Minibinder design against 3-hydroxyacyl-[acyl-carrier-protein] dehydratase

The target is 3-hydroxyacyl-[acyl-carrier-protein] dehydratase from Actinomycetes.

Target sequence: MTKSRRFDADALQRMLPHRQPFALLDRVEVSEPGANGVGLKNISISDPVFAGHFPGHAVYPGVLLIEAAGHTCGIVENAAAEADAPPKLGYLAGIRKFSFKQTVHPGDQVEFHVRRRAVLGDLFEYECRLIVDTKTVAEGNIAVATRPIEG

Starting minibinder sequence: SLDMEMLISAGIHRLFDILLDAGLITGYELDSFPLIFERNGRRYAPIFVKLSTPEGDSYAAYIFDEDLRLVEVLPFENEDEFEAAEEEVANS

Predicted structure:
Amino acid sequence: MTKSRRFDADALQRMLPHRQPFALLDRVEVSEPGANGVGLKNISISDPVFAGHFPGHAVYPGVLLIEAAGHTCGIVENAAAEADAPPKLGYLAGIRKFSFKQTVHPGDQVEFHVRRRAVLGDLFEYECRLIVDTKTVAEGNIAVATRPIEG
Amino acid sequence: SLDMEMLISAGIHRLFDILLDAGLITGYELDSFPLIFERNGRRYAPIFVKLSTPEGDSYAAYIFDEDLRLVEVLPFENEDEFEAAEEEVANS
Repeated sequence: MTKSRRFDADALQRMLPHRQPFALLDRVEVSEPGANGVGLKNISISDPVFAGHFPGHAVYPGVLLIEAAGHTCGIVENAAAEADAPPKLGYLAGIRKFSFKQTVHPGDQVEFHVRRRAVLGDLFEYECRLIVDTKTVAEGNIAVATRPIEG
Repeated sequence: SLDMEMLISAGIHRLFDILLDAGLITGYELDSFPLIFERNGRRYAPIFVKLSTPEGDSYAAYIFDEDLRLVEVLPFENEDEFEAAEEEVANS
């Protein structure tokens, strides 16, 4: 019986504890392991990124939105792993036609809707759609690669 | 990732985010390729950028060297030339 799986912040830290300088996601719901899911991030004015981007003009960096989409894809891939499988490090391996239509600001809640399009060995192509208040603020494709954590 | 390092080092993400927030562009699109890309025996890493404005779109490739320094900006006259250049790099 396959059910959607919800990964809260504690679970995400166990899955991604040593790969990024930021904890980028608050929650991920995997509706179909290895296929699709939704990441969630609440954008807070307290995020240290706003000290440098930009004083008096708080805009969440588009490149970090892409990175958070990649983290979401990595969780979707890891959710398909067998319980006793070695953990895998997911990382962003490429950006394909990723467009930004609106900026993201403190107070926004970003949904990262991701769907796997292709598998080529350890390379996984995902379609991503980023939503704030029912509007698509960014969308595109990314390539995520995996490697064993102890390699 | 390498793509993220190229975007950060160029600072172009900051400019485009500001322009978008101010309404000076209506969107921007990035297409990025791995740093280890080689052409003519030299290693380069392009980021293809499309900027959308109410007056039309502009197209350019931002070319980085092995040290992640921006060494060239190659504008394209139209979308067909831009897409052809993207496809050539993607298939190389």

Every structure and every outcome below is computed by a prediction model, and none has been tested in the laboratory.

1. The first design makes one swap in the starting binder, D21E, on helix 1. D21 hydrogen-bonds to the target's H57, T103 and H105 and packs against V59 and T103. The swap keeps the negative charge and lengthens the side chain. The calculation favors it, and E21 joins the parent. E21 keeps all three hydrogen bonds and now also packs against H57 and H105. The longer side chain probably fills this polar pocket a little better.

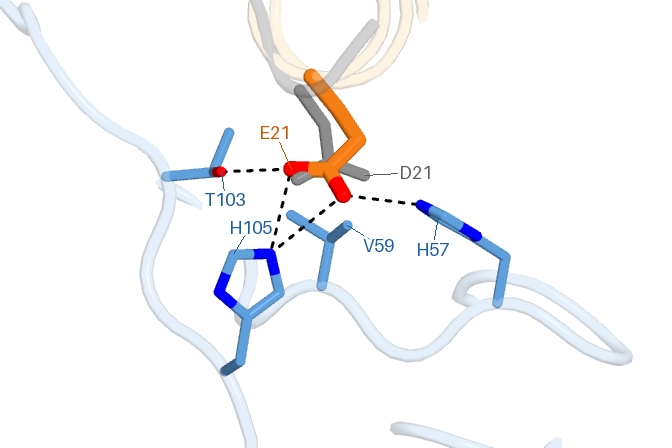
D21E on the binder, with the old side chain in gray, the new one in orange and the target's H57, V59, T103 and H105 in blue. In every panel, a dashed line is a polar contact in that particular model; a bond that most other predictions lack is treated as absent in the text.

2. Next comes D17Q, one swap further up helix 1. In the parent, D17 hydrogen-bonds to the target's H53 and to the backbone of G62, and it packs on H53 and F54. Q is longer and uncharged. This design ranks worse, so D17 stays. Q17 packs only on G62, and both hydrogen bonds are gone. Losing the negative charge beside H53 is a likely part of the cost.

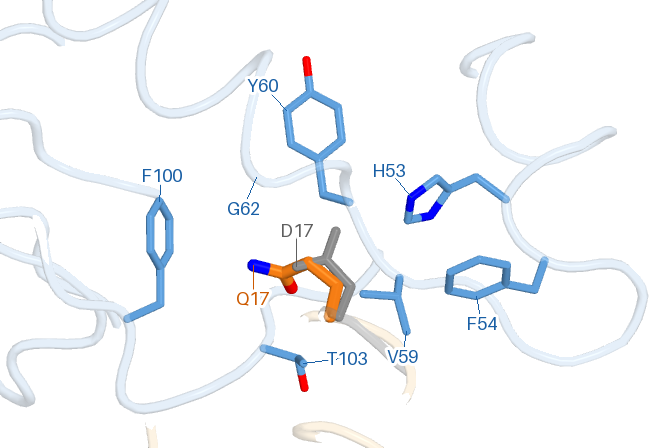
D17Q on the binder, with the target's H53, F54, V59, Y60, G62, F100 and T103.

3. Three swaps arrive together: D3S in the N-terminal loop, E5V at the start of helix 1 and S32T on strand 1. D3 only grazes the target's Y91 and L92, E5 has no lasting contact, and S32 pairs backbone to backbone with I95. Predicted affinity rises, and all three swaps are carried forward. S3 now hydrogen-bonds to the backbone of L92, V5 lies against L92, A93, G94 and I95, and T32 keeps its pairing while adding side-chain contact with I95. A nonpolar V probably suits that mostly nonpolar stretch better than a charged E, though the trio cannot be separated.

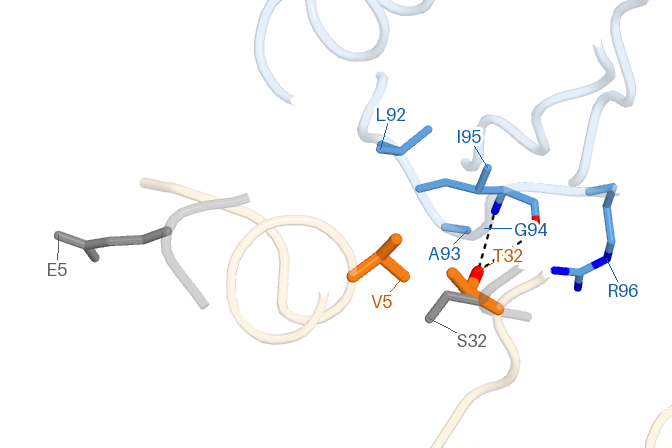
S32T and E5V on the binder, with the target's L92, A93, G94, I95 and R96.

4. This design combines L2N in the loop with M6R and L20M on helix 1. L2 sits at the edge of the target's F22, M6 packs on V63 and E67, and L20 covers F100, K101, Q102 and T103. The result scores far below the parent, which is kept. R6 does form a salt bridge with E67, and M20 touches the same four residues as L20 did. N2 finds no lasting contact, and nearby S3 and V5 lose their hold on L92. These changes do not fully explain so large a drop.

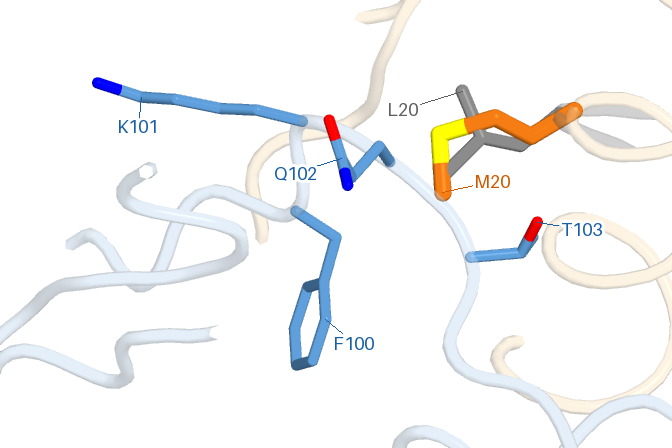
L20M on the binder, with the target's F100, K101, Q102 and T103.

5. Here the swaps are L2V, H13N and D17N. L2 is still only near F22. H13 packs on the target's G62, V63 and F100, while D17 packs on H53 and hydrogen-bonds to the backbone of G62. The calculation strongly disfavors the set, and the parent stands. The model can no longer place the binder reliably, so there are no new contacts to read. N is smaller than H and lacks the charge of D, so both helix swaps may weaken the hold around G62, but the blame cannot be divided.

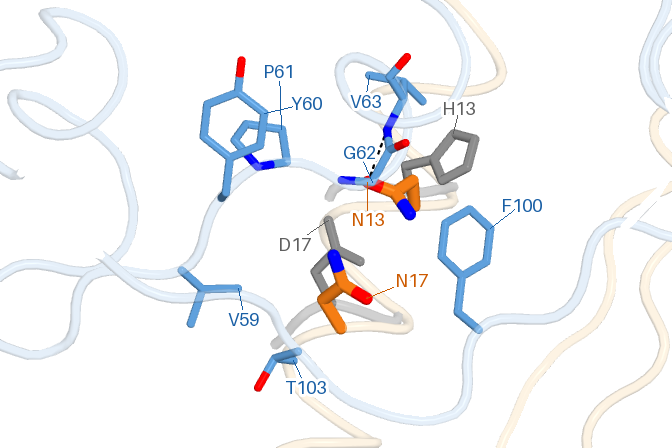
H13N and D17N on the binder, with the target's V59, Y60, P61, G62, V63, F100 and T103.

6. Attention moves to strand 1, with T26V, Y28L and D31A. T26 lies near the target's F100 and K101 without settling on them. Y28 pairs backbone to backbone with F100 and packs on its ring, and D31 packs on R96 and K97. Predicted affinity falls sharply, and none of the three is kept. Again the model gives no dependable placement. Y28L removes an aromatic ring that sat against F100, and D31A removes a negative charge beside two positive residues. Either could matter.

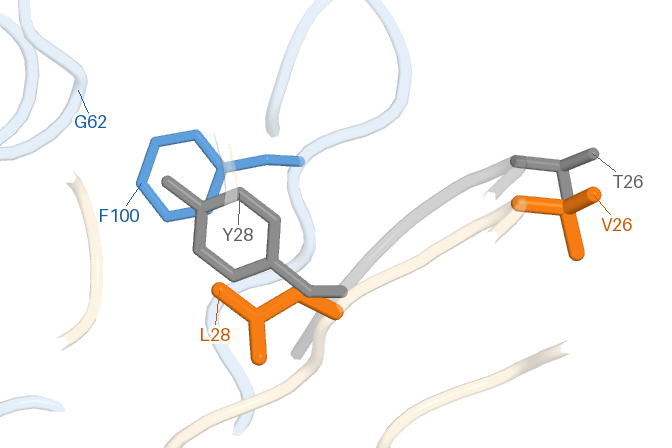
Y28L and T26V on the binder, with the target's G62 and F100.

7. Helix 1 takes three swaps: M6E, R14K and D17E. M6 packs on the target's V63 and E67. R14 hydrogen-bonds to the backbone of G52 and packs on F54, and D17 holds H53 and the backbone of G62. This design ranks worse than the parent, which remains. E17 keeps the hydrogen bond to G62's backbone and makes one to H53. E6 hydrogen-bonds to the backbone of E67, but its charge sits close to E67's own. K14 merely skims H53 and F54, so keeping the positive charge is apparently not enough to replace R14.

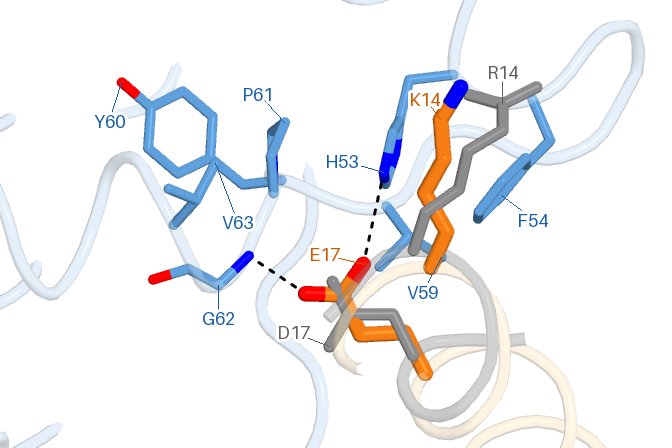
D17E and R14K on the binder, with the target's H53, F54, V59, Y60, P61, G62 and V63.

8. The next set is M6G on helix 1, G27S on strand 1 and F33W in the loop just after that strand. M6 packs on the target's V63 and E67, G27 comes near F100 and K101, and F33 has no settled partner. The calculation favors this combination, and all three swaps enter the parent. G6 gives up most of its contact, while S27 packs on K101 and W33 on R96. Nearby, L2 now reaches E67, and S3 hydrogen-bonds to E67 through both its backbone and its side chain. The larger aromatic surface of W33 may help against R96, but no single swap can claim the gain.

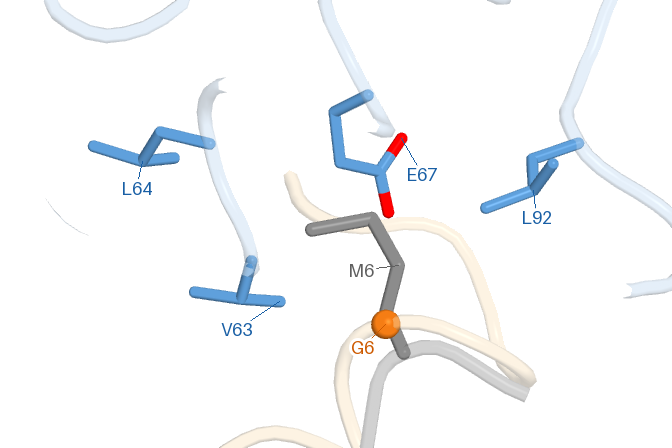
M6G on the binder, with the target's V63, L64, E67 and L92.

9. S1M, S9D and L30N are tried as a group. S1 and S9 are marginal, near the target's F22 and V63 respectively. L30, in the middle of strand 1, pairs through its backbone with K97 and F98. The design scores far below the parent and is set aside. M1 and D9 make no lasting contact, and N30 keeps the pairing with F98 but not with K97. L2 also loses F22 and E67. The weakened strand pairing is one plausible cost among several.

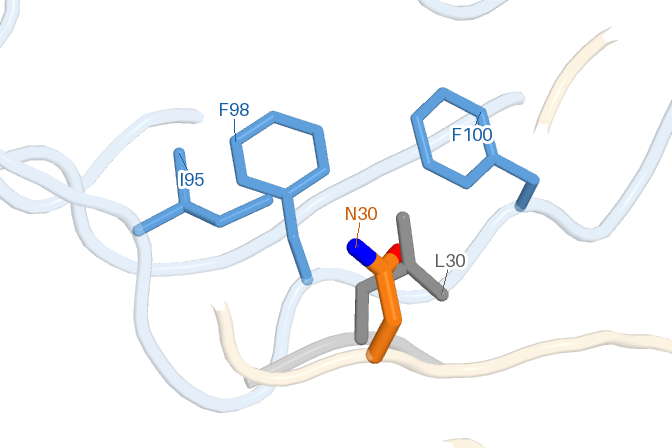
L30N on the binder, with the target's I95, F98 and F100.

10. A single swap, S3D, returns to the N-terminal loop. S3 packs on the target's L92 and hydrogen-bonds to E67 through both backbone and side chain. Predicted affinity drops a long way, and S3 stays. D3 has no lasting contact, L2 lets go of F22 and E67, and V5 loses A93. Because this swap stands alone, the fall belongs to it. D is negatively charged, as is E67, so repulsion is a likely cause.

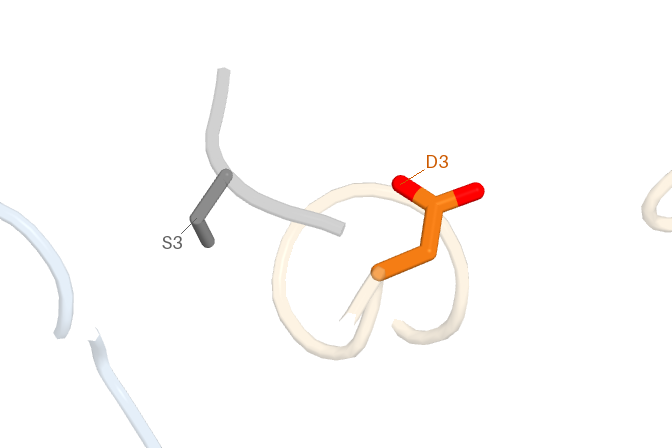
S3D, with the old binder laid onto the new pose and no target residue close enough to be drawn.

11. Three outlying positions change: S1G, P34F and F82M, the last on helix 2. In the parent, each is only at the margin of the interface, S1 near the target's F22, P34 near A93 and F82 near K97. The outcome is level, with a ranking about the same as the parent's, so the swaps are not adopted. F34 packs on A93, G94 and I95, while G1 and M82 touch nothing steadily. K97 exchanges its salt bridge with E86 for ones with E79 and E83. The added aromatic contact brings no clear predicted benefit.

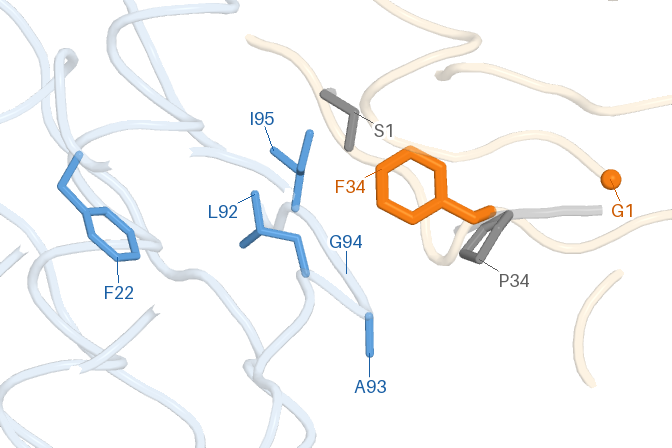
P34F and S1G on the binder, with the target's F22, L92, A93, G94 and I95.

12. This design takes E21 back to D and adds T32G on strand 1 and E86K on helix 2. E21 hydrogen-bonds to the target's H57, T103 and H105 and packs around them and V59. T32 pairs with I95 and packs on it, and E86 forms a salt bridge with K97. The calculation disfavors the trio, so the parent holds. D21 keeps its hydrogen bonds but no longer packs on H105, and G32 keeps only the backbone pairing. K86 puts a positive charge near K97, replacing attraction with likely repulsion.

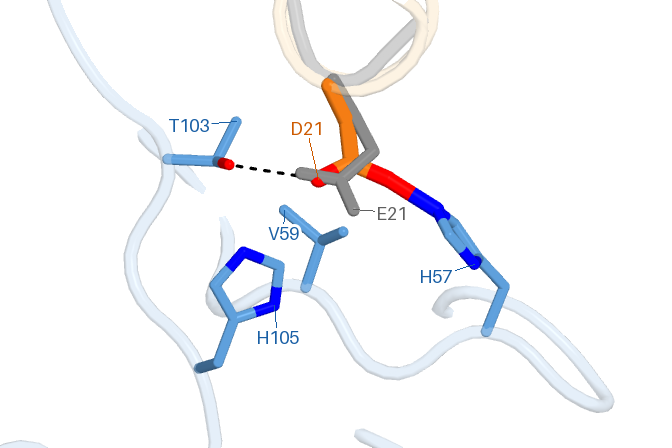
E21D on the binder, with the target's H57, V59, T103 and H105.

13. S3D appears again, now with V5F and S27N. S3 holds the target's E67 and L92, V5 packs on L92, A93 and I95, and S27 packs on K101. The set ranks far worse, and the parent is unchanged. D3 again has no steady contact. F5 turns to F22 and E67, leaving V5's old partners, and N27 trades K101 for a hydrogen bond to S99. Since S3D alone already costs a great deal in the predictions, this design says little about the other two swaps.

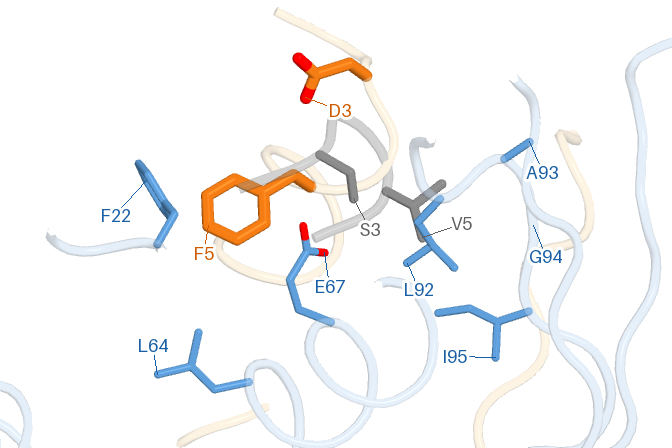
V5F and S3D on the binder, with the target's F22, L64, E67, L92, A93, G94 and I95.

14. L2I, S3R and W33F are made together. L2 packs on the target's F22, V63 and E67, S3 holds E67 and L92, and W33 packs on R96. Predicted affinity falls heavily, and all three positions keep their parent residues. I2 shifts to Y91 and A93, R3 finds no steady partner, and F33 still packs on R96. R is far bulkier than S, which may be why it cannot take over S3's place.

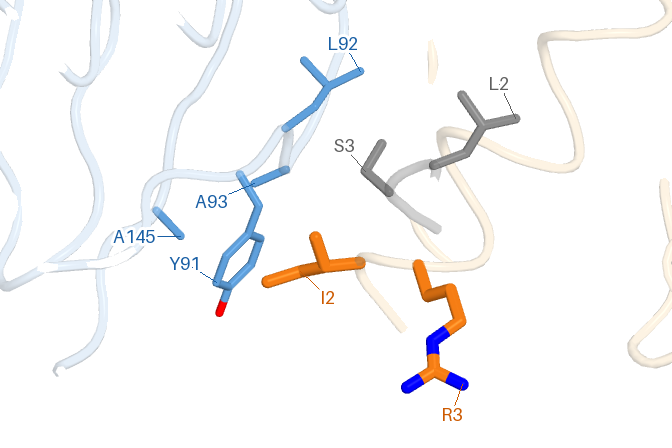
L2I and S3R, with the old binder laid onto the new pose and the target's Y91, L92, A93 and A145.

15. The set here is L2H, E21M and L30Y. L2 packs on the target's F22, V63 and E67. E21 hydrogen-bonds to H57, T103 and H105, and L30 pairs with K97 and F98. The design scores far below the parent and is not taken up. H2 is left just brushing E67. Y30 keeps both backbone pairings and adds packing on I95 and F100. M21 still packs on H57, V59 and T103 but makes no hydrogen bonds, as expected when a nonpolar side chain replaces a charged one in a polar pocket.

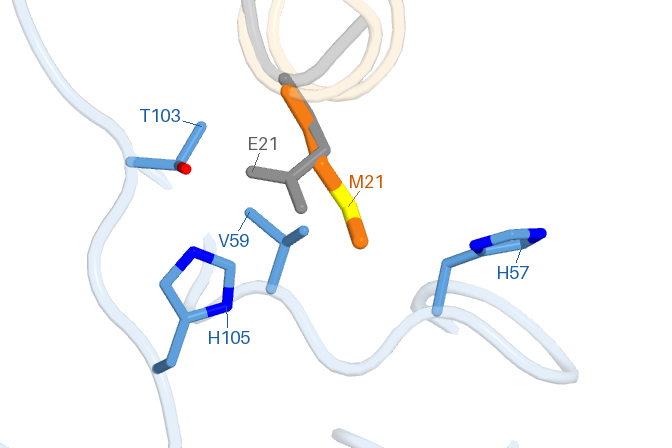
E21M on the binder, with the target's H57, V59, T103 and H105.

The best design overall is the parent formed at design 8. It carries D3S, E5V, M6G, D21E, G27S, S32T and F33W, and it ranks far better than the starting binder.

Final minibinder sequence: SLSMVGLISAGIHRLFDILLEAGLITSYELDTWPLIFERNGRRYAPIFVKLSTPEGDSYAAYIFDEDLRLVEVLPFENEDEFEAAEEEVANS

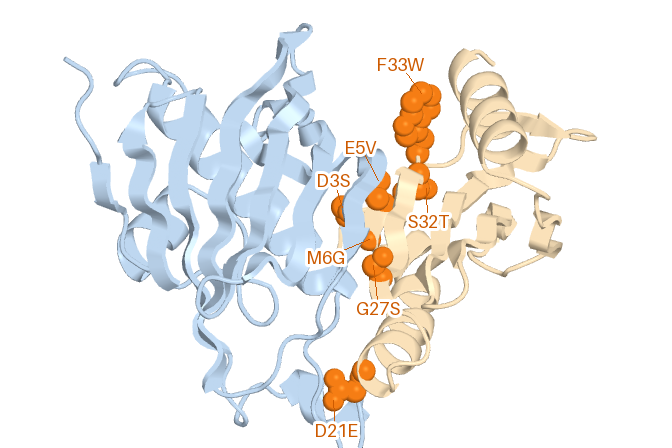
The whole final complex, with the target in pale blue, the binder in pale orange and the side chains that differ from the start as orange spheres.

What this target wants from a binder, as far as the predictions show, is a helix and a strand with different jobs. On helix 1, position 21 favors a negative side chain that reaches H57, T103 and H105. E ranks above D there when tested alone, and the nonpolar M appears only in a much weaker set. Position 17 favors D, facing H53 and G62. Q is worse by itself, and N and E occur only in losing groups. R14 and H13 also look worth keeping, though their replacements were never tested alone.

In the N-terminal loop, position 3 favors a small, neutral S beside E67. D is clearly disfavored, and R fares badly in company. L2 seems best left alone, since every set that changes it loses. A modest nonpolar residue such as V at position 5 suits the stretch from L92 to I95.

On strand 1, the predictions favor keeping the backbone pairing with I95, K97, F98 and F100, with Y28 against F100 and T at position 32. W33 beside R96 belongs to the best design, but its own share is unknown. Near K97, negative residues on helix 2 look sensible and a positive one looks risky.

The main things to avoid are a negative charge next to E67, the loss of charge at positions 17 and 21, and the assumption that a new contact means a better design. R6 gains a salt bridge and F34 gains packing, yet neither design outranks its parent.